Student: The target is N-(5'-phosphoribosyl)anthranilate isomerase from Planctomycetia: MKQLFQTKVCGITSITDARICVEAGVDAIGLNFFPESPRSISPELAITIAEAVRGKIKLVGLFVNETPKVIRDLHAAVGFDYVQLHGDEDPYYLKNLSPLPLIKAFRCQSNHPATIIDYLGACTTLDVTLQAILLDAYQPGTYGGTGHQLDWETLDLQTSTFGGLPIILAGGITDENVIDAITSARPQAIDTASGVESAPGRKDRDKVQRFSERARLTFDSPENT

The starting design is a 63-residue minibinder: SVLDFMTPGQRERYLSLRDRLREFFGADYVDMFFEENLNPEDYKGLDPDQFEDYLKDLFFAHL

Modelled complex:
Amino acid sequence: MKQLFQTKVCGITSITDARICVEAGVDAIGLNFFPESPRSISPELAITIAEAVRGKIKLVGLFVNETPKVIRDLHAAVGFDYVQLHGDEDPYYLKNLSPLPLIKAFRCQSNHPATIIDYLGACTTLDVTLQAILLDAYQPGTYGGTGHQLDWETLDLQTSTFGGLPIILAGGITDENVIDAITSARPQAIDTASGVESAPGRKDRDKVQRFSERARLTFDSPENT
Amino acid sequence: SVLDFMTPGQRERYLSLRDRLREFFGADYVDMFFEENLNPEDYKGLDPDQFEDYLKDLFFAHL
């Protein structure tokens, strides 16, 4: 298996923001193709972004319950390094995408760890290989520290629990909390979207830089590995 | 109910978006998400277009 990235910035909607991520030393960017998302982009824009940053950063295509044909066509046109499935796609659906480099996302609020383990067991039975799982811990809390649901300590992110797959932690990650997210949950990778934005779908250069630097330093610390 | 503080225009946008999201993420998840996370102080005074943007920003903050 390829070595997974450590940092991903999702929801890239422009060449400018893709270049901000490259300059900041971010390992991967996400290109969102789900039409209801404020961060959704057209295939034409995705191709243009990919050409601008080819070979400098990994590209992750994000889909929610999209048809395998559309995903394959976009992969062929854009050249994703990974395909992230963020809906309720079942293992038989994933089989139809083989051998694309798949990341399956699970929403923690709606997926007990036992449910995820059963899903991965079914993937094994069907000979479906995943590159990683993404645990989406997003829960917008009420405002005020205690309400933003930073219960990463309750996430048991041991790779042995999930068959040795790399774990990407996502949901509510910002430049301000990324150190805590990594030290508490000890994921193999960290993902952010709105947490480094100045407005929906527009990245803030300083927030991206701080996110990338803080994540790298925290992952490099022996205490957190 | 999450509808209690919405204007008629806001309510129309909520129900339309909720129904579309239910098809992708399941009704139980979508309904609980908005029940737990909508706060009238955050959307009071928004017109229907602004309200729909607010709902999408809230639901898709990580997507």

How does it sit on the target?

Tutor: It lays three helices and a short tail against a site made mostly of loops. From helix 1, Phe24 and Phe25 rest on the target's Phe34 and Val64. From helix 3, Phe60 lies against the target's Phe34, Glu36, Ser37 and Pro38, while the binder's Arg20 and Lys56 both form salt bridges with that same glutamate. Helix 2 runs past the target's Arg107 and Gln109, and the tail, Ala61 to Leu63, reaches toward its strands. These structures are predictions, and every statement about binding is computed from them rather than measured.

Student: What does the substitution F60D do?

Tutor: Predicted affinity is far lower than for the starting design. Phe60 covers the target's Phe34 and the loop from Glu36 to Pro38, and its backbone hydrogen-bonds to the target's Arg39. With aspartate, the binder cannot be placed reliably, so there are no new contacts to read. Plausibly it suffers both from losing the ring and from bringing a negative charge near the target's Glu36.

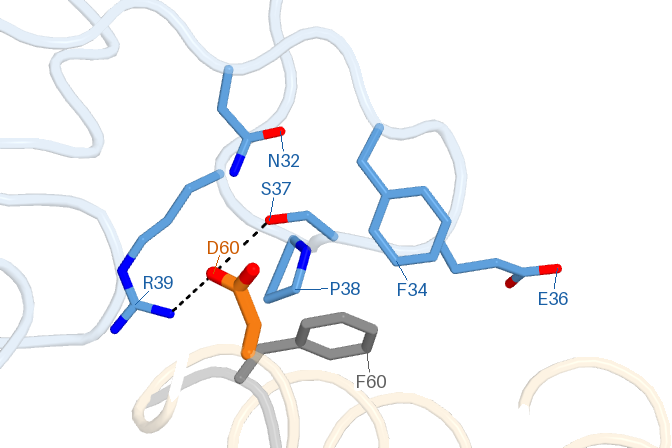
F60D beside the target's Phe34, Glu36 and Pro38, with the old side chain gray, the new one orange and target residues blue. The close-ups each come from a single predicted structure, whose polar contacts are dashed; the discussion ignores those that don't recur across predictions.

Student: And F60N, at the same position?

Tutor: It also underperforms the starting design in silico, and its placement is again uncertain. Asparagine is about the size of aspartate but neutral, so charge alone cannot explain both results. The missing aromatic surface is the likely common cause.

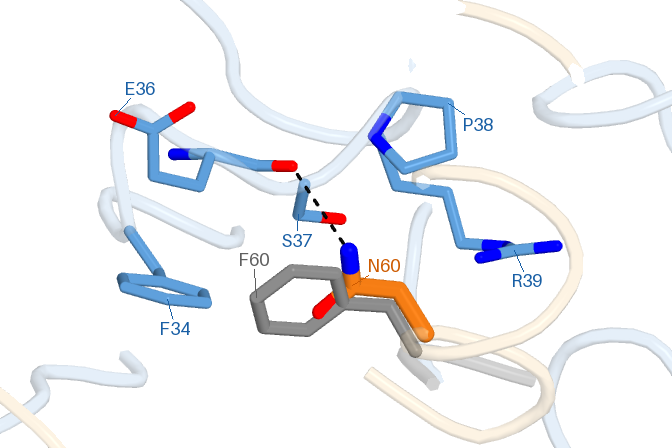
F60N with the target's Phe34 and the stretch from Glu36 to Arg39.

Student: What about D57R together with A61G?

Tutor: This variant is expected to be a weaker binder, so the starting design remains the running best. Asp57 touches the target's Pro200, while Ala61 touches its Tyr138 and makes backbone hydrogen bonds to its Ser194. The variant has no dependable bound arrangement. Reversing a charge could matter, as could loosening the tail with glycine, but their effects cannot be separated.

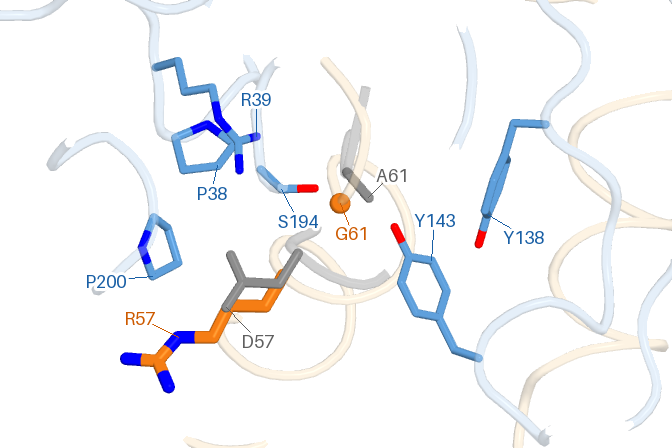
D57R and A61G among the target's Arg39, Tyr138, Ser194 and Pro200.

Student: How does L63M fare?

Tutor: It is expected to enhance affinity, and becomes the running best. Like leucine, Met63 sits against the target's Leu62 and His86, with backbone hydrogen bonds to its Ser37 and Arg39. The partners are unchanged, so they do not explain the gain. Perhaps the flexible, unbranched side chain fits this recess more comfortably.

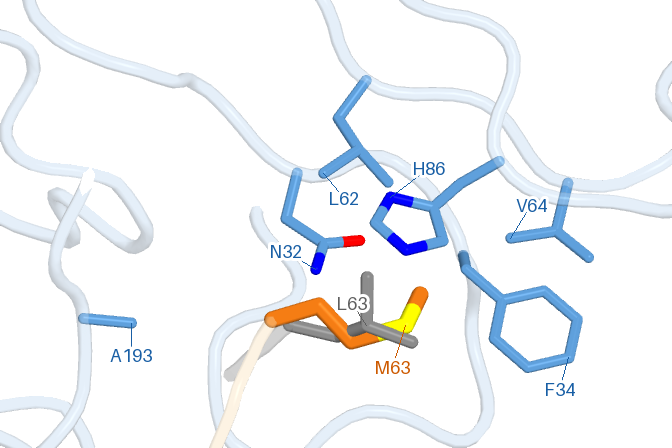
L63M near the target's Phe34, Leu62, Val64 and His86.

Student: With Met63 in place, what does A61L do?

Tutor: The prediction scores below the running best. Leu61 keeps the backbone hydrogen bonds to the target's Ser194 but loses alanine's contact with the target's Tyr138. Nearby, the binder's Leu58 loses its backbone hydrogen bond to that tyrosine and its contact with the target's Pro140. The bulkier side chain may nudge this target loop away.

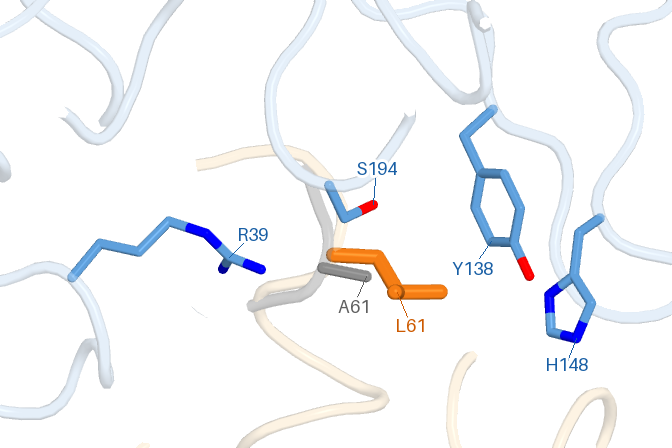
A61L with the target's Arg39, Tyr138, His148 and Ser194.

Student: What happens with F25Y, in helix 1?

Tutor: That substitution is expected to reduce affinity. In the running best, Phe25 lies on the target's Phe34 and Val64. Tyrosine keeps both and also touches the target's Arg107, so the contacts offer no clear cause. One possibility is that its hydroxyl is partly buried without a hydrogen-bond partner to replace water.

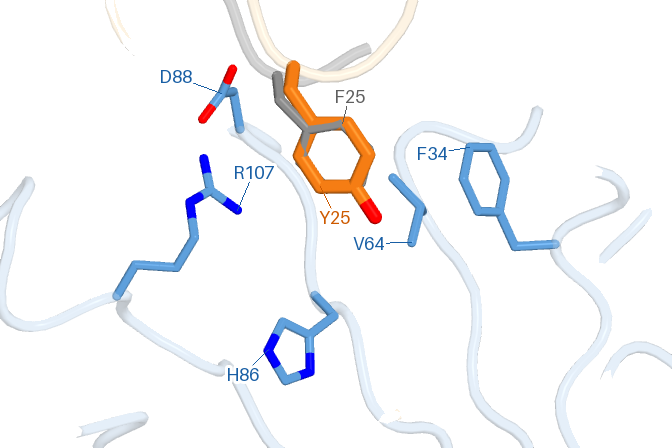
F25Y beside the target's Phe34, Val64 and Arg107.

Student: And H62S, in the tail?

Tutor: It outperforms the running best in silico and is carried forward alongside L63M. The binder's His62 hydrogen-bonds to the target's Asp136 and presses against both that residue and Tyr138. Serine keeps the hydrogen bond and the tyrosine contact, giving up only the packing against the aspartate. This suggests that a smaller polar group can satisfy the carboxylate with less crowding.

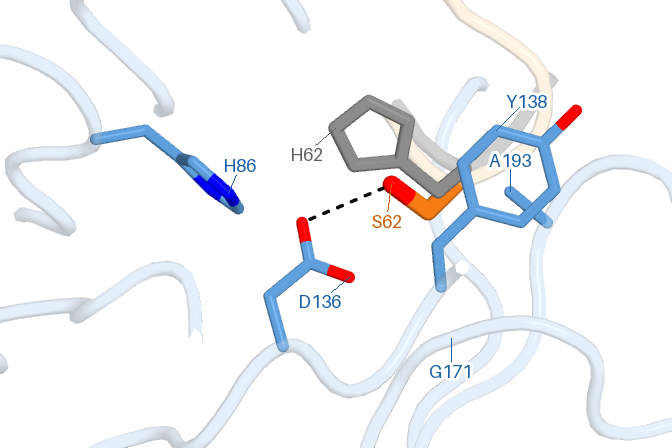
H62S near the target's Asp136, Tyr138 and Gly171.

Student: What comes of combining M32Y and F60I?

Tutor: The pair is expected to make a much weaker binder, and neither is kept. Beforehand, the binder's Met32 touches the target's Gln109, and Phe60 fills its place by the target's Phe34 and Pro38. Afterward, the complex is too uncertain to interpret. The other variants at position 60 make the lost ring a reasonable suspect, but Tyr32 may contribute too.

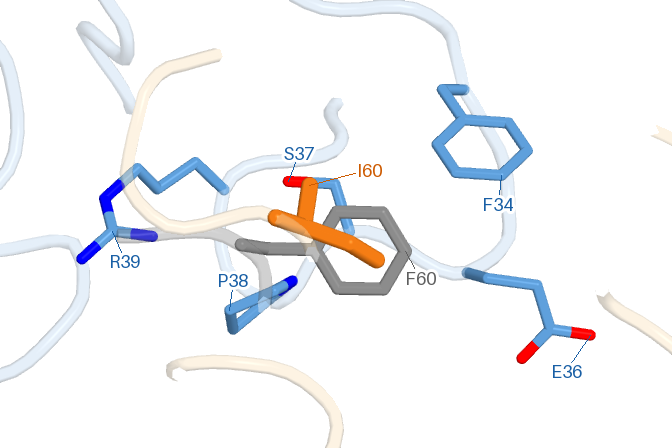
F60I with the target's Phe34, Glu36, Ser37 and Pro38.

Student: What does A61P do?

Tutor: Predicted affinity is lower. Proline retains alanine's contact with the target's Tyr138 and the backbone bonds to its Ser194. Elsewhere, the binder's Arg20 gains packing against the target's Glu36, and Met63 against its Phe34 and Val64, while Met32 and Ser62 part from the target's Gln109 and Tyr138, respectively. Such a mixed exchange gives no clear explanation, though proline's rigid backbone may strain the tail.

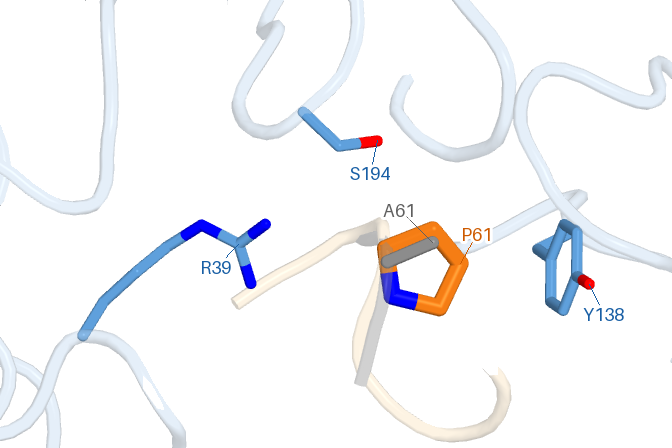
A61P beside the target's Arg39, Tyr138 and Ser194.

Student: How about F24H?

Tutor: This variant is expected to be a stronger binder, so His24 joins Ser62 and Met63 in the running best. Histidine preserves phenylalanine's contacts with the target's Phe34 and Val64 and the backbone hydrogen bond to its Asn65. It trades packing on that asparagine for a side-chain hydrogen bond, and adds a backbone-to-backbone bond with the target's Asp88. The binder's Met32 and Glu36 lose contacts with the target's Gln109. On balance, a polar ring seems to suit this border between hydrophobic and polar surface.

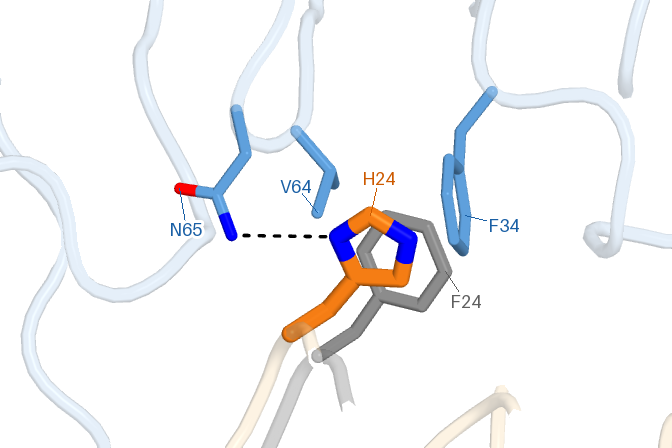
F24H with the target's Phe34, Val64 and Asn65.

Student: What about Y29E and S62N together?

Tutor: Predicted affinity is higher, and both are carried forward. Tyr29 simply leans on the target's Arg107, Gln109 and Ser110. Glu29 forms a salt bridge with that arginine and hydrogen-bonds to the backbone of the other two, as well as to the serine's side chain. In the tail, Asn62 keeps the hydrogen bond to the target's Asp136, packs against it and Gly171 instead of Tyr138, and bonds to the backbone of the target's Gly172. Meanwhile, helix 2 loses its contacts with the target's Tyr138 and Pro140. Both substitutions add plausible polar interactions, so neither can take the credit alone.

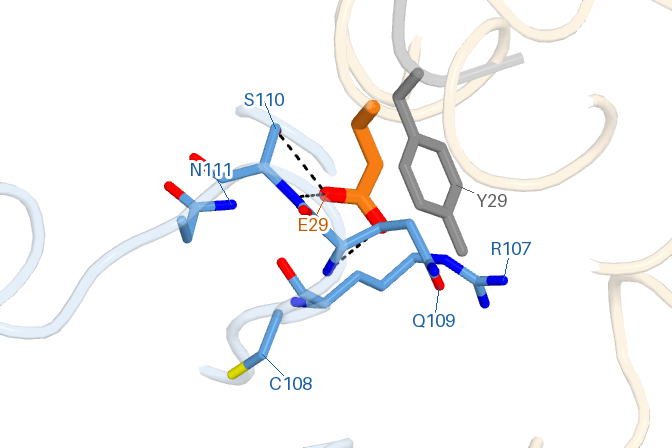
Y29E along the target's loop from Arg107 to Asn111.

Student: What is the effect of L17H?

Tutor: In silico, it underperforms the running best by a wide margin. Either residue only grazes the target's Glu36, so direct contact explains little. However, the binder's His24 loses its side-chain bond to the target's Asn65 and its backbone bond to Asp88, and Phe25 leaves the target's Gly87. Leucine may help hold helix 1 in position for those interactions.

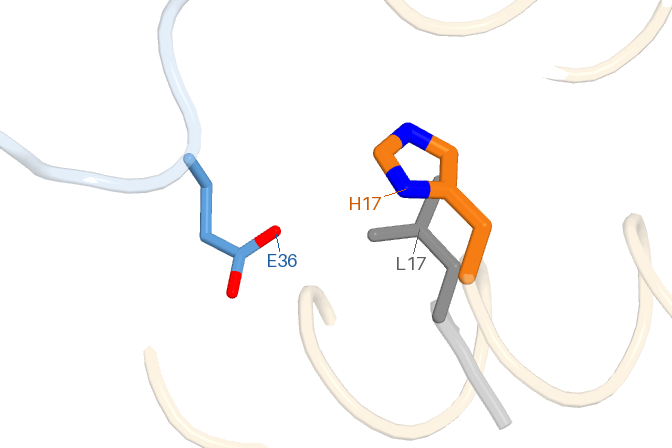
L17H and the target's Glu36.

Student: And F25R?

Tutor: It is expected to reduce affinity sharply. Phe25 now nestles against the target's Phe34, Val64, Gly87 and Arg107. Arginine loses all that packing and puts its positive charge close to the target's Arg107. Next door, the binder's His24 loses its contact with the target's Val64, its side-chain bond to Asn65 and its bond to Asp88. Repulsion and lost hydrophobic contact probably act together.

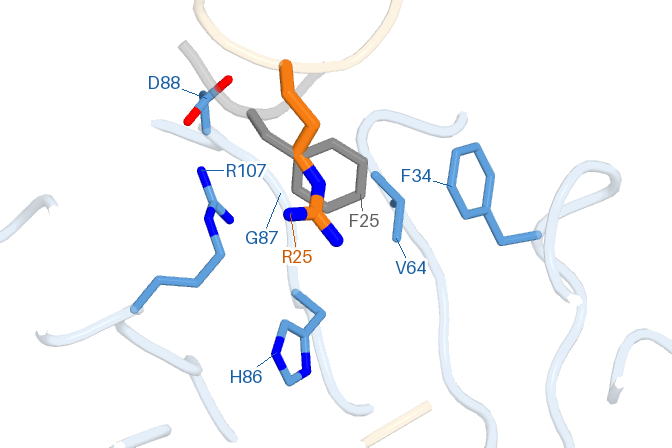
F25R among the target's Phe34, Val64, Gly87 and Arg107.

Student: What if M63L restores the original last residue?

Tutor: The modelled complex scores far below the running best, so Met63 stays. Both residues touch the target's Leu62 and His86, and leucine even makes backbone bonds to the target's Ser37 and Arg39 that methionine now lacks. Farther off, the binder's Glu29 and Glu36 lose contacts with the target's Gln109. The local contacts do not account for the drop, but methionine is preferred in both backgrounds.

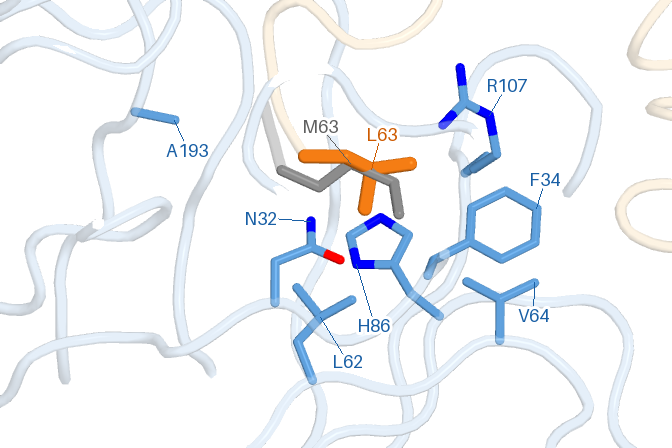
M63L near the target's Phe34, Leu62 and His86.

Student: How does A61S compare?

Tutor: Predicted affinity is essentially unchanged, and the running best keeps alanine. Both residues make the same backbone hydrogen bonds to the target's Ser194, and the hydroxyl finds no new partner. Set beside leucine and proline, this suggests the position needs a small residue that leaves the backbone undisturbed.

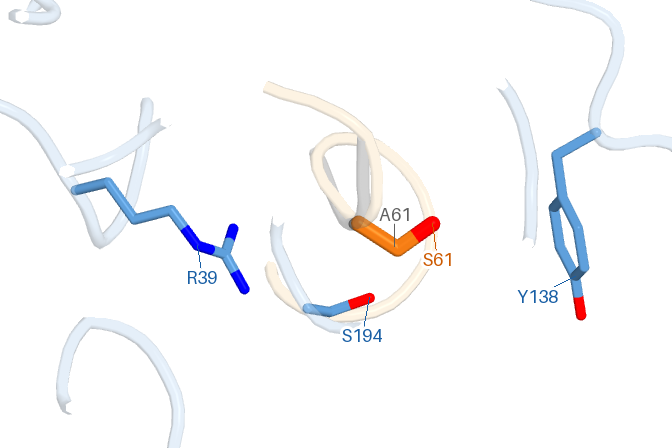
A61S with the target's Arg39, Tyr138 and Ser194.

Student: What does H24Q do?

Tutor: That variant is expected to be a far weaker binder. Glutamine keeps histidine's contact with the target's Phe34 and its hydrogen bonds to Asn65, but loses the target's Val64 and the backbone bond to Asp88. The binder's Glu29 also loses its bonds to the backbone of the target's Gln109 and Ser110. Hydrogen bonding to the asparagine is apparently not enough, and the flat ring may help seat the binder.

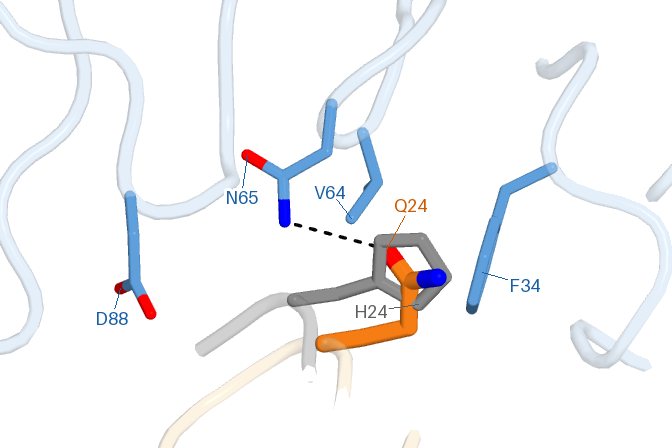
H24Q beside the target's Phe34, Val64, Asn65 and Asp88.

Student: Which design comes out best overall?

Tutor: The one carrying F24H, Y29E, H62N and L63M. Its predicted affinity is far higher than the starting design's, and its interface is modelled with confidence. Its sequence is: SVLDFMTPGQRERYLSLRDRLREHFGADEVDMFFEENLNPEDYKGLDPDQFEDYLKDLFFANM

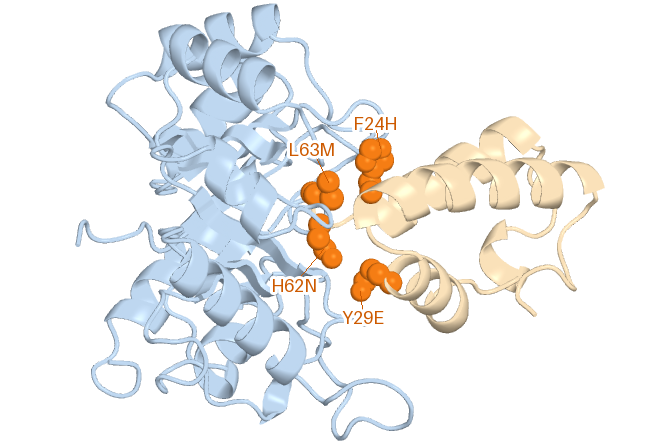
The whole final complex, with the target pale blue, the binder pale orange and side chains that differ from the start as orange spheres.

Student: So what does this target want from a binder?

Tutor: The predictions favor hydrophobic anchors with well-matched polar groups around them. Phenylalanines at binder positions 25 and 60 both meet the target's Phe34, and methionine at 63 suits the recess by its Leu62 and His86. At 24 they favor histidine, which combines ring packing with a hydrogen bond to the target's Asn65. Position 62 does best with a compact polar partner for the target's Asp136. Asparagine there is supported only jointly with glutamate at 29, which engages the target's Arg107 and the loop after it.

They also favor keeping alanine or serine at 61, and leucine over histidine at 17, although that residue hardly meets the target. The changes to avoid are a hydroxyl or positive charge at 25, glutamine at 24, bulk or proline at 61, and removing the aromatic ring at 60.